The target was a Mov34/MPN/PAD-1 family protein from Bacilli.

Target sequence: MIKFSCDNIVIEVREEVIKIFEHYRQGLSSSPEAGGVLLGKRLKNGNIIITDVTIPQIEDTQKRYFFKKNREIHQQLSDEKWLESNKFSIVLGEWHTHPEAIPTPSSVDKKSWKLNVSKQHDSRVYVFIIVGLSELRMWLLSKKSDIRQAAKL

Starting minibinder sequence: MTLDREKLKQFSPSQQALAIKAYEWIRDNGGTIDSFMDAMDDELSLEQLEFLAENMEELMKIFGI

Computed backbone of the complex, before any changes:
């Protein structure tokens, strides 16, 4: 597993999720961006455990430099995983890939993340992961904060 | 770099105008379609930025870059 921290929040990414990220890395010049929803648990102490993800669907838009999930399909997948987990596994944020070694969020990414968080009914922290060729990077955002990069532990 | 105006016709008039603005900016400033999007972040909507990002490979062909 891999751990990150930001503002005294520890975020754990489980090994099964890391293996999925490795599968979707844009290792070939023709590899499209991939992405989906992050799923898992919020602990009472505020820590986060990312235990599962949704993966690209045929209804999604996947291009070399652009990924946009089909919202309805990924919501259905998230709901199924929530029920299968006895309502433990909830939506925690989003992930996608970049074709560069060390990923940096684009203007599209930042605006999309802010829009996503603005639609939430709560003020909780949401997690955004970009998977690069060499590194996995993580950012946190809530209605009360700007985008903050988490440090890998 | 040269603008392929015939290929540009595959897009809507508003999308063509945005693509031309991007082309002219890159011609005048150097850089990439990403550089243009970063420079125009506060002036472009998410939908306009998504158009540029989604069509980046085709626009590179249209721009001759």
């Amino acid at each position: 597993m891999i751990k990150f921290s930001c503002d005294n929040i520890v975020i754990e990414v489980r090994e099964e999720v890391i293996k999925i990220f490795e599968h979707y890395r844009q290792g070939l010049s023709s590899s499209p961006e991939a992405g989906g929803v992050l799923l898992g648990k919020r602990l009472k102490n505020g820590n986060i455990i990312i235990t599962d993800v949704t993966i690209p669907q045929i209804e999604d838009t996947q291009k070399r430099y652009f990924f946009k999930k089909n919202r309805e399909i990924h919501q259905q997948l998230s709901d199924e995983k929530w029920l299968e987990s006895n309502k433990f596994s909830i939506v925690l944020g989003e992930w996608h890939t970049h074709p560069e070694a060390i990923p940096t969020p684009s203007s599209v990414d930042k605006k999309s993340w802010k829009l996503n968080v603005s639609k939430q009914h709560d003020s909780r922290v949401y997690v955004f992961i970009i998977v690069g060729l060499s590194e996995l990077r993580m950012w946190l955002l809530s209605k009360k904060s700007d985008i903050r990069q988490a440090a890998k532990l | 770099m040269t603008l392929d105006r015939e290929k540009l016709k595959q897009f809507s008039p508003s999308q063509q105008a945005l693509a031309i603005k991007a082309y002219e900016w890159i011609r005048d400033n150097g850089g990439t379609i990403d550089s243009f999007m970063d420079a125009m972040d506060d002036e472009l909507s998410l939908e306009q930025l998504e158009f540029l990002a989604e069509n980046m490979e085709e626009l590179m062909k249209i721009f001759g870059i």

All structures and effects on binding described here were computational predictions, not measurements.

## Design 1

With Asp38Glu/Asp41Phe, predicted binding rose over the starting design. Binder Asp41 had hydrogen-bonded to target Ser107 and formed a salt bridge with Lys111. Phe41 instead lay against target Ser107, Lys110 and Lys111, keeping the backbone hydrogen bond to Lys111. Binder Glu38 only grazed Ser107, to which Asp38 had hydrogen-bonded. The ring may have suited the lysines' hydrocarbon stems, though neither swap was tested alone. This became the running best.

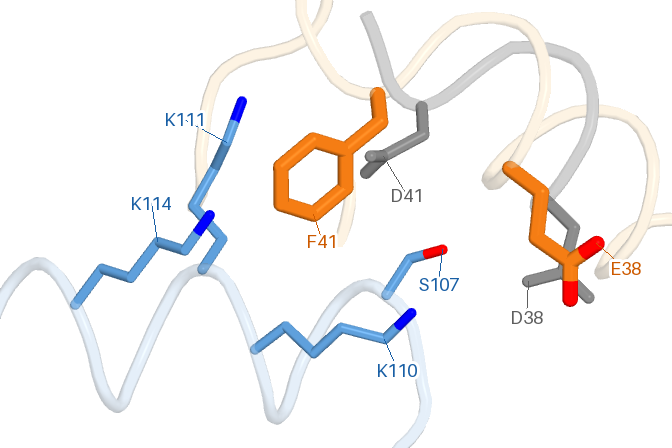
Asp41Phe and Asp38Glu beside target Ser107, Lys110, Lys111 and Lys114, with old side chains gray, new ones orange and target residues blue. Here and below, any dashes link polar atoms that lie close in one sampled model; only those that persist from model to model count as bonds in the text.

## Design 2

Next came Glu54Ala/Glu57Asp, and predicted affinity worsened against the running best. Binder Ala54 still touched target Phe66 and made a backbone hydrogen bond to Lys63, but lost the glutamate's packing and salt bridge with that lysine. Binder Asp57 still met target Tyr65, so the shortened side chain at 54 seemed the likelier cost.

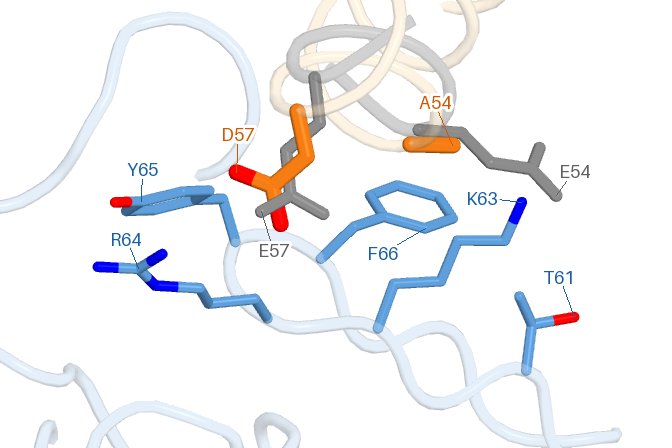
Glu54Ala and Glu57Asp with target Lys63, Tyr65 and Phe66.

## Design 3

When Glu38Asp/Leu44Lys/Ala53Met was modeled, the complex was destabilized. Binder Asp38 regained its hydrogen bond to target Ser107, and Lys44 kept the loop's backbone bond to target Lys111. Binder Met53 reached beyond alanine's partner, target Phe66, to Tyr65 and Val108. Despite these additions, binder Glu54 lost its salt bridge, perhaps because the bulkier neighbor shifted the helix.

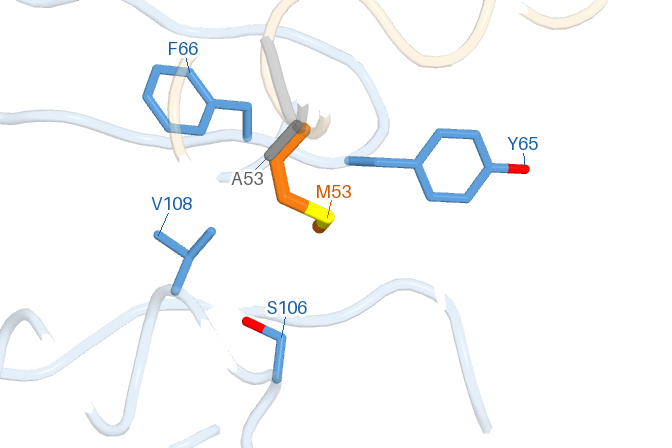
Ala53Met among target Tyr65, Phe66, Ser106 and Val108.

## Design 4

Taken together, Asp42Lys/Asn55Ser appeared to disfavor predicted binding strongly, and the binder could not be placed reliably. Binder Asp42 had only brushed target Lys111, and Asn55 had no consistent partner. A new positive charge near that lysine may have been repelled, but the old contacts explained little.

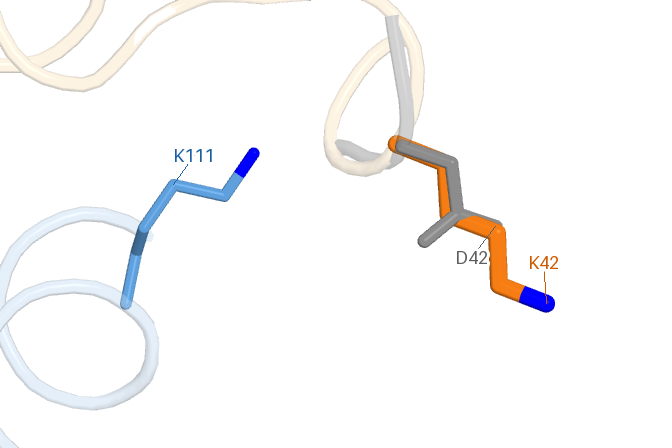
Asp42Lys near target Lys111, with the variant overlaid on the earlier design's pose.

## Design 5

Given Glu50Tyr/Glu57Asp, predicted binding dropped sharply. Binder Tyr50 still rested against target Phe66 and Lys68 and added Val108, but the neutral ring could not keep glutamate's salt bridge to Lys68. Binder Asp57 also lost steady contact with target Tyr65. The extra packing apparently did not make up for these losses.

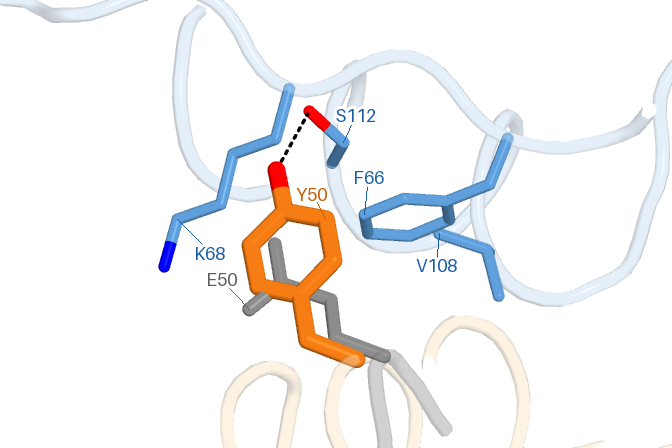
Glu50Tyr with target Phe66, Lys68, Val108 and Ser112.

## Design 6

The swaps were Phe41Leu/Glu50Met/Glu54Ile, and computed affinity worsened greatly. No dependable bound arrangement emerged. The binder had given up its ring against the target helix along with the glutamates that paired with target Lys68 and Lys63, and any of these could have mattered.

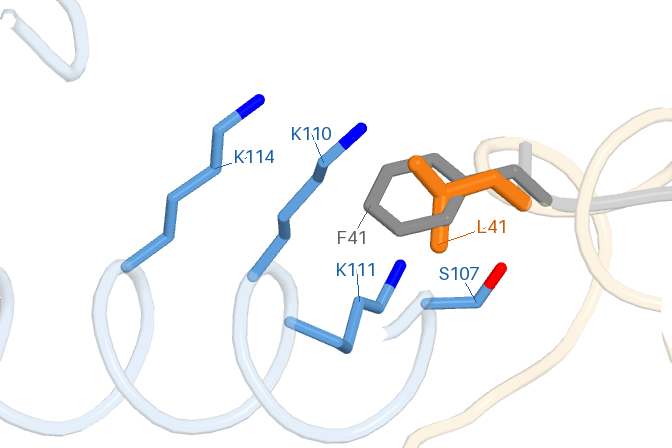
Phe41Leu beside target Ser107, Lys110, Lys111 and Lys114.

## Design 7

Modeling Tyr23Phe/Glu24Asp/Phe41Asp gave a less stable complex. Binder positions 23 and 24 had no lasting target contact before or after. Asp41 recovered its hydrogen bond to target Ser107 but lost the ring's packing, and binder Glu54 lost its salt bridge. This supported a role for Phe41, although the other swaps could have affected the fold.

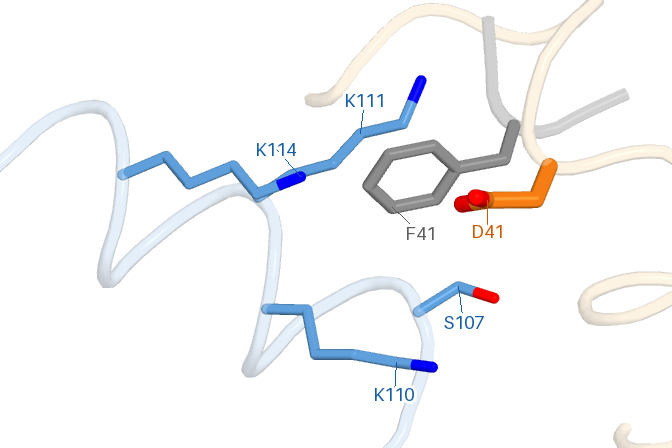
Phe41Asp beside target Ser107, Lys110, Lys111 and Lys114.

## Design 8

As a pair, Phe41Val/Leu46Ile appeared highly unfavorable to predicted binding. Binder Val41 kept the backbone bond and touched target Ser107, but no longer packed against Lys110 or Lys111. Binder Ile46 added target Leu115 to leucine's partners, Lys111 and Ser112, while binder Glu54 lost its salt bridge. Valine was probably too short to replace the ring.

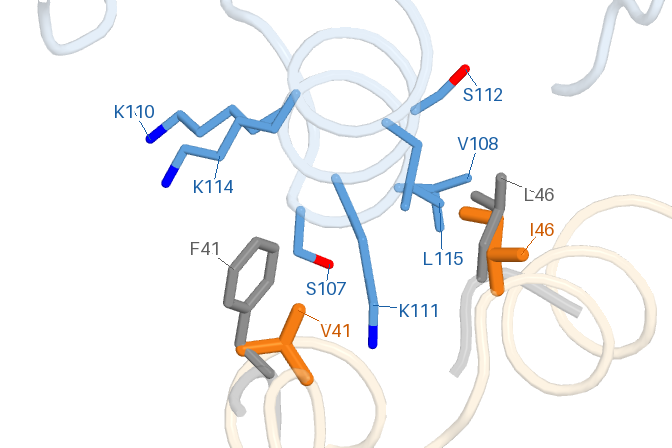
Leu46Ile and Phe41Val with target Ser107, Lys110, Lys111, Ser112 and Leu115.

## Design 9

With Met37Gln/Glu54Tyr, predicted binding rose. Binder Tyr54 gave up the salt bridge to target Lys63 but still lay against Lys63 and Phe66, adding contact with Thr61 and a backbone hydrogen bond to Lys63. Binder Gln37, like methionine, only skimmed the target helix. The ring's broader coverage plausibly outweighed the lost charge pair. Both swaps joined those of design 1 in the running best.

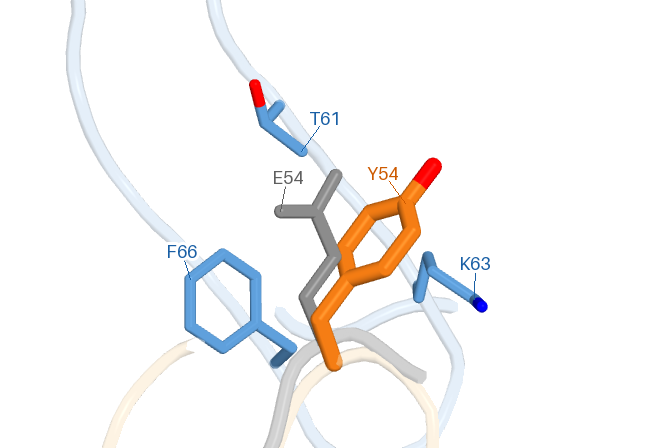
Glu54Tyr with target Thr61, Lys63 and Phe66.

## Design 10

Asp42Tyr/Tyr54Asp followed, and predicted affinity fell far below the new running best. Binder Asp54 formed a salt bridge with target Lys63 but lost Thr61, and binder Glu57 came away from target Tyr65. Position 42 remained marginal beside target Lys111. Restoring the charge pair did not appear to compensate for removing the ring.

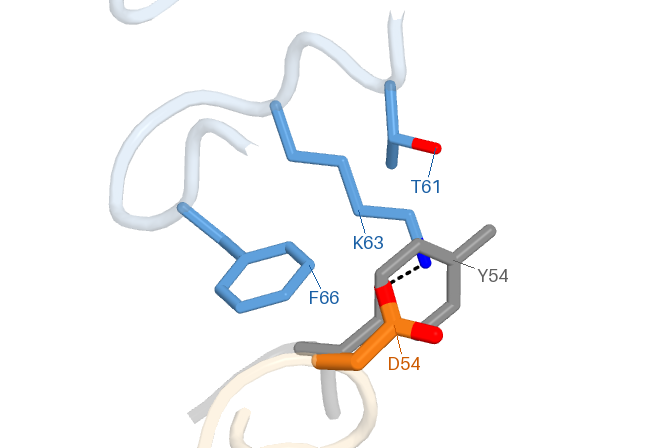
Tyr54Asp with target Thr61, Lys63 and Phe66.

## Design 11

When Leu44Asp/Glu50Asp/Ala53Met was modeled, the complex was severely destabilized, leaving the binder's position uncertain. Binder Leu44 had made a backbone bond to target Lys111, Glu50 had paired with target Lys68, and Ala53 had sat against target Phe66. A shorter reach at 50 or crowding at 53 were possible causes, but could not be separated.

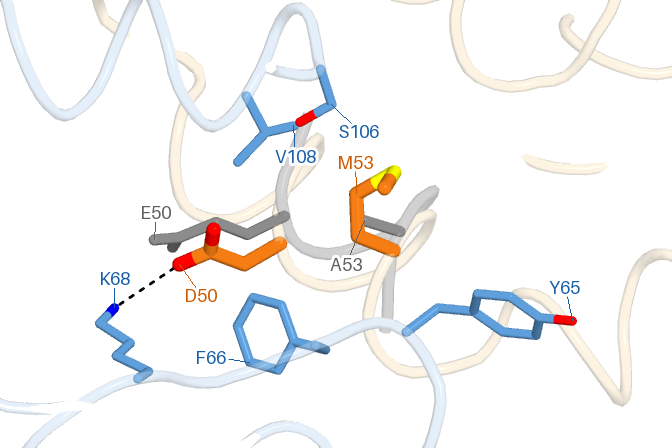
Glu50Asp and Ala53Met with target Tyr65, Phe66, Lys68 and Val108.

## Design 12

In combination, Leu46Asp/Leu49Arg appeared to disfavor computed binding heavily, and no trustworthy placement was found. Both binder leucines had lain against target Lys111, with Leu46 also meeting Ser112 and Leu49 meeting Ser107. Burying charges is costly because they must shed water, which may have made these swaps a poor fit.

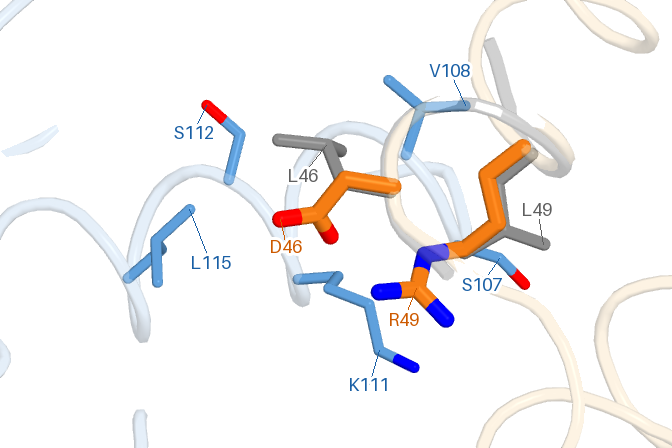
Leu46Asp and Leu49Arg overlaid on the earlier design's pose, near target Ser107, Lys111 and Ser112.

## Design 13

Given Phe41Glu/Asp42Gln, expected binding dropped steeply. Binder Glu41 gained a hydrogen bond to target Ser107 and a salt bridge to Lys110, but lost the ring's packing against the lysines. Gln42 had no stable target contact, and packing also thinned at binder Leu46, Glu50 and Ala53. Polar bonds again seemed a poor substitute for phenylalanine.

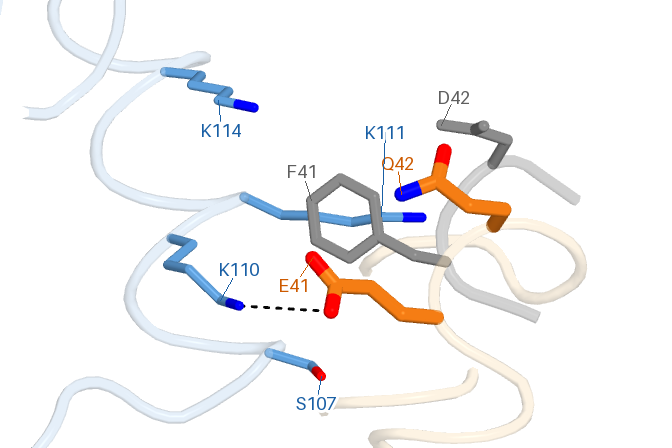
Phe41Glu and Asp42Gln beside target Ser107, Lys110 and Lys111.

## Design 14

The next swaps were Tyr54Trp/Glu57Met, and predicted affinity worsened. Binder Trp54 kept tyrosine's contacts, but Met57 did not hold target Tyr65, and binder Ala53 parted from target Phe66. The larger ring may have disturbed its neighbors, or the swap at 57 may have been responsible.

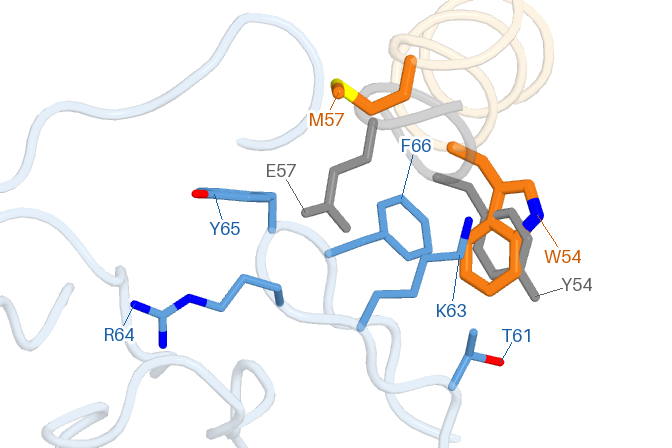
Tyr54Trp and Glu57Met with target Thr61, Lys63, Tyr65 and Phe66.

## Design 15

Modeling Leu49Ile/Ala53Val left the complex much less stable, with no clear binding geometry. Binder Leu49 had rested against target Ser107 and Lys111, and Ala53 against target Phe66. Both replacements branch close to the backbone, which may have strained the binder helix or its fit to the target.

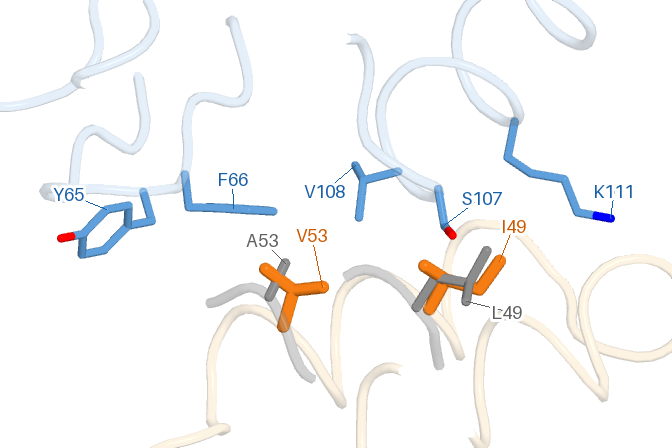
Leu49Ile and Ala53Val with target Phe66, Ser107, Val108 and Lys111.

## Design 16

Taken as a set, Asp34Pro/Ser35Glu/Lys61Glu appeared to favor predicted binding. None of these binder positions had made steady target contact, and afterward only Pro34 grazed target Ser107, while binder Glu57 lost target Tyr65. The contacts did not explain the gain. A more negative binder may have suited the lysine-rich site, or proline may have steadied the local backbone. All three swaps were kept.

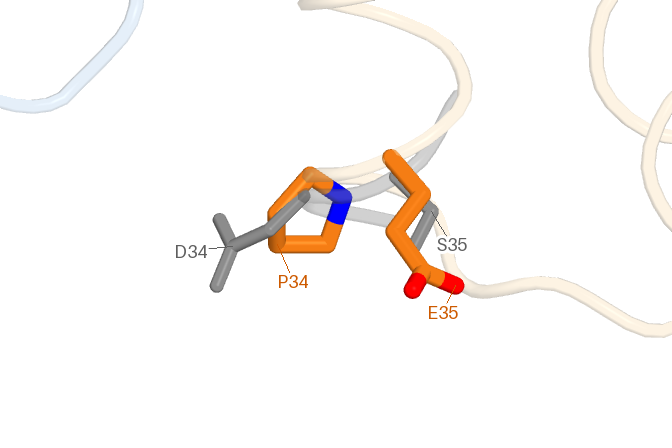
Asp34Pro and Ser35Glu, with no target residue near enough to be drawn.

## The final design and the target's preferences

Design 16 was the best overall and was predicted to bind far better than the start. It carried Asp34Pro/Ser35Glu/Met37Gln/Asp38Glu/Asp41Phe/Glu54Tyr/Lys61Glu.

Final sequence: MTLDREKLKQFSPSQQALAIKAYEWIRDNGGTIPEFQEAMFDELSLEQLEFLAYNMEELMEIFGI

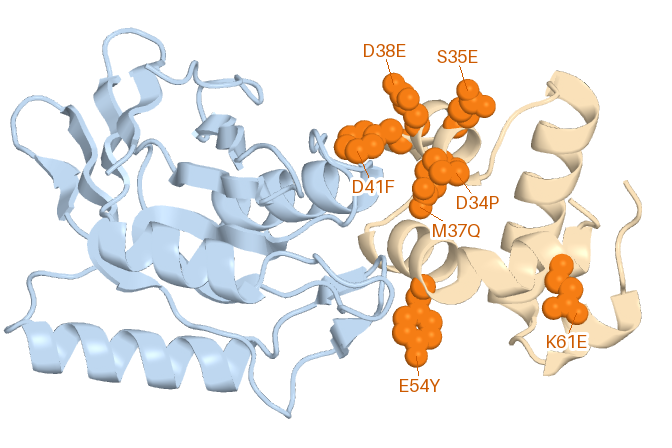
The whole final complex, with the target pale blue, the binder pale orange and side chains that differ from the start as orange spheres.

Every design combined swaps, so preferences at single positions remained inferences. Against the target helix carrying Ser107, Lys110 and Lys111, the predictions favored nonpolar packing from binder Phe41, Leu46 and Leu49, supported by backbone hydrogen bonds from positions 38, 41 and 44. Against target Thr61, Lys63, Phe66 and Lys68, they favored a long acidic side chain at binder position 50, a small alanine at 53 and tyrosine at 54.

The predictions disfavored designs with acidic or smaller residues in place of binder Phe41 or Tyr54, tryptophan at 54, charges or isoleucine at 46 and 49, or more bulk at 53. Every design that replaced binder Asp42 or Glu50 also fared far worse. Although the site was rich in lysines, the predictions did not favor trading Phe41 or Tyr54 for another salt bridge.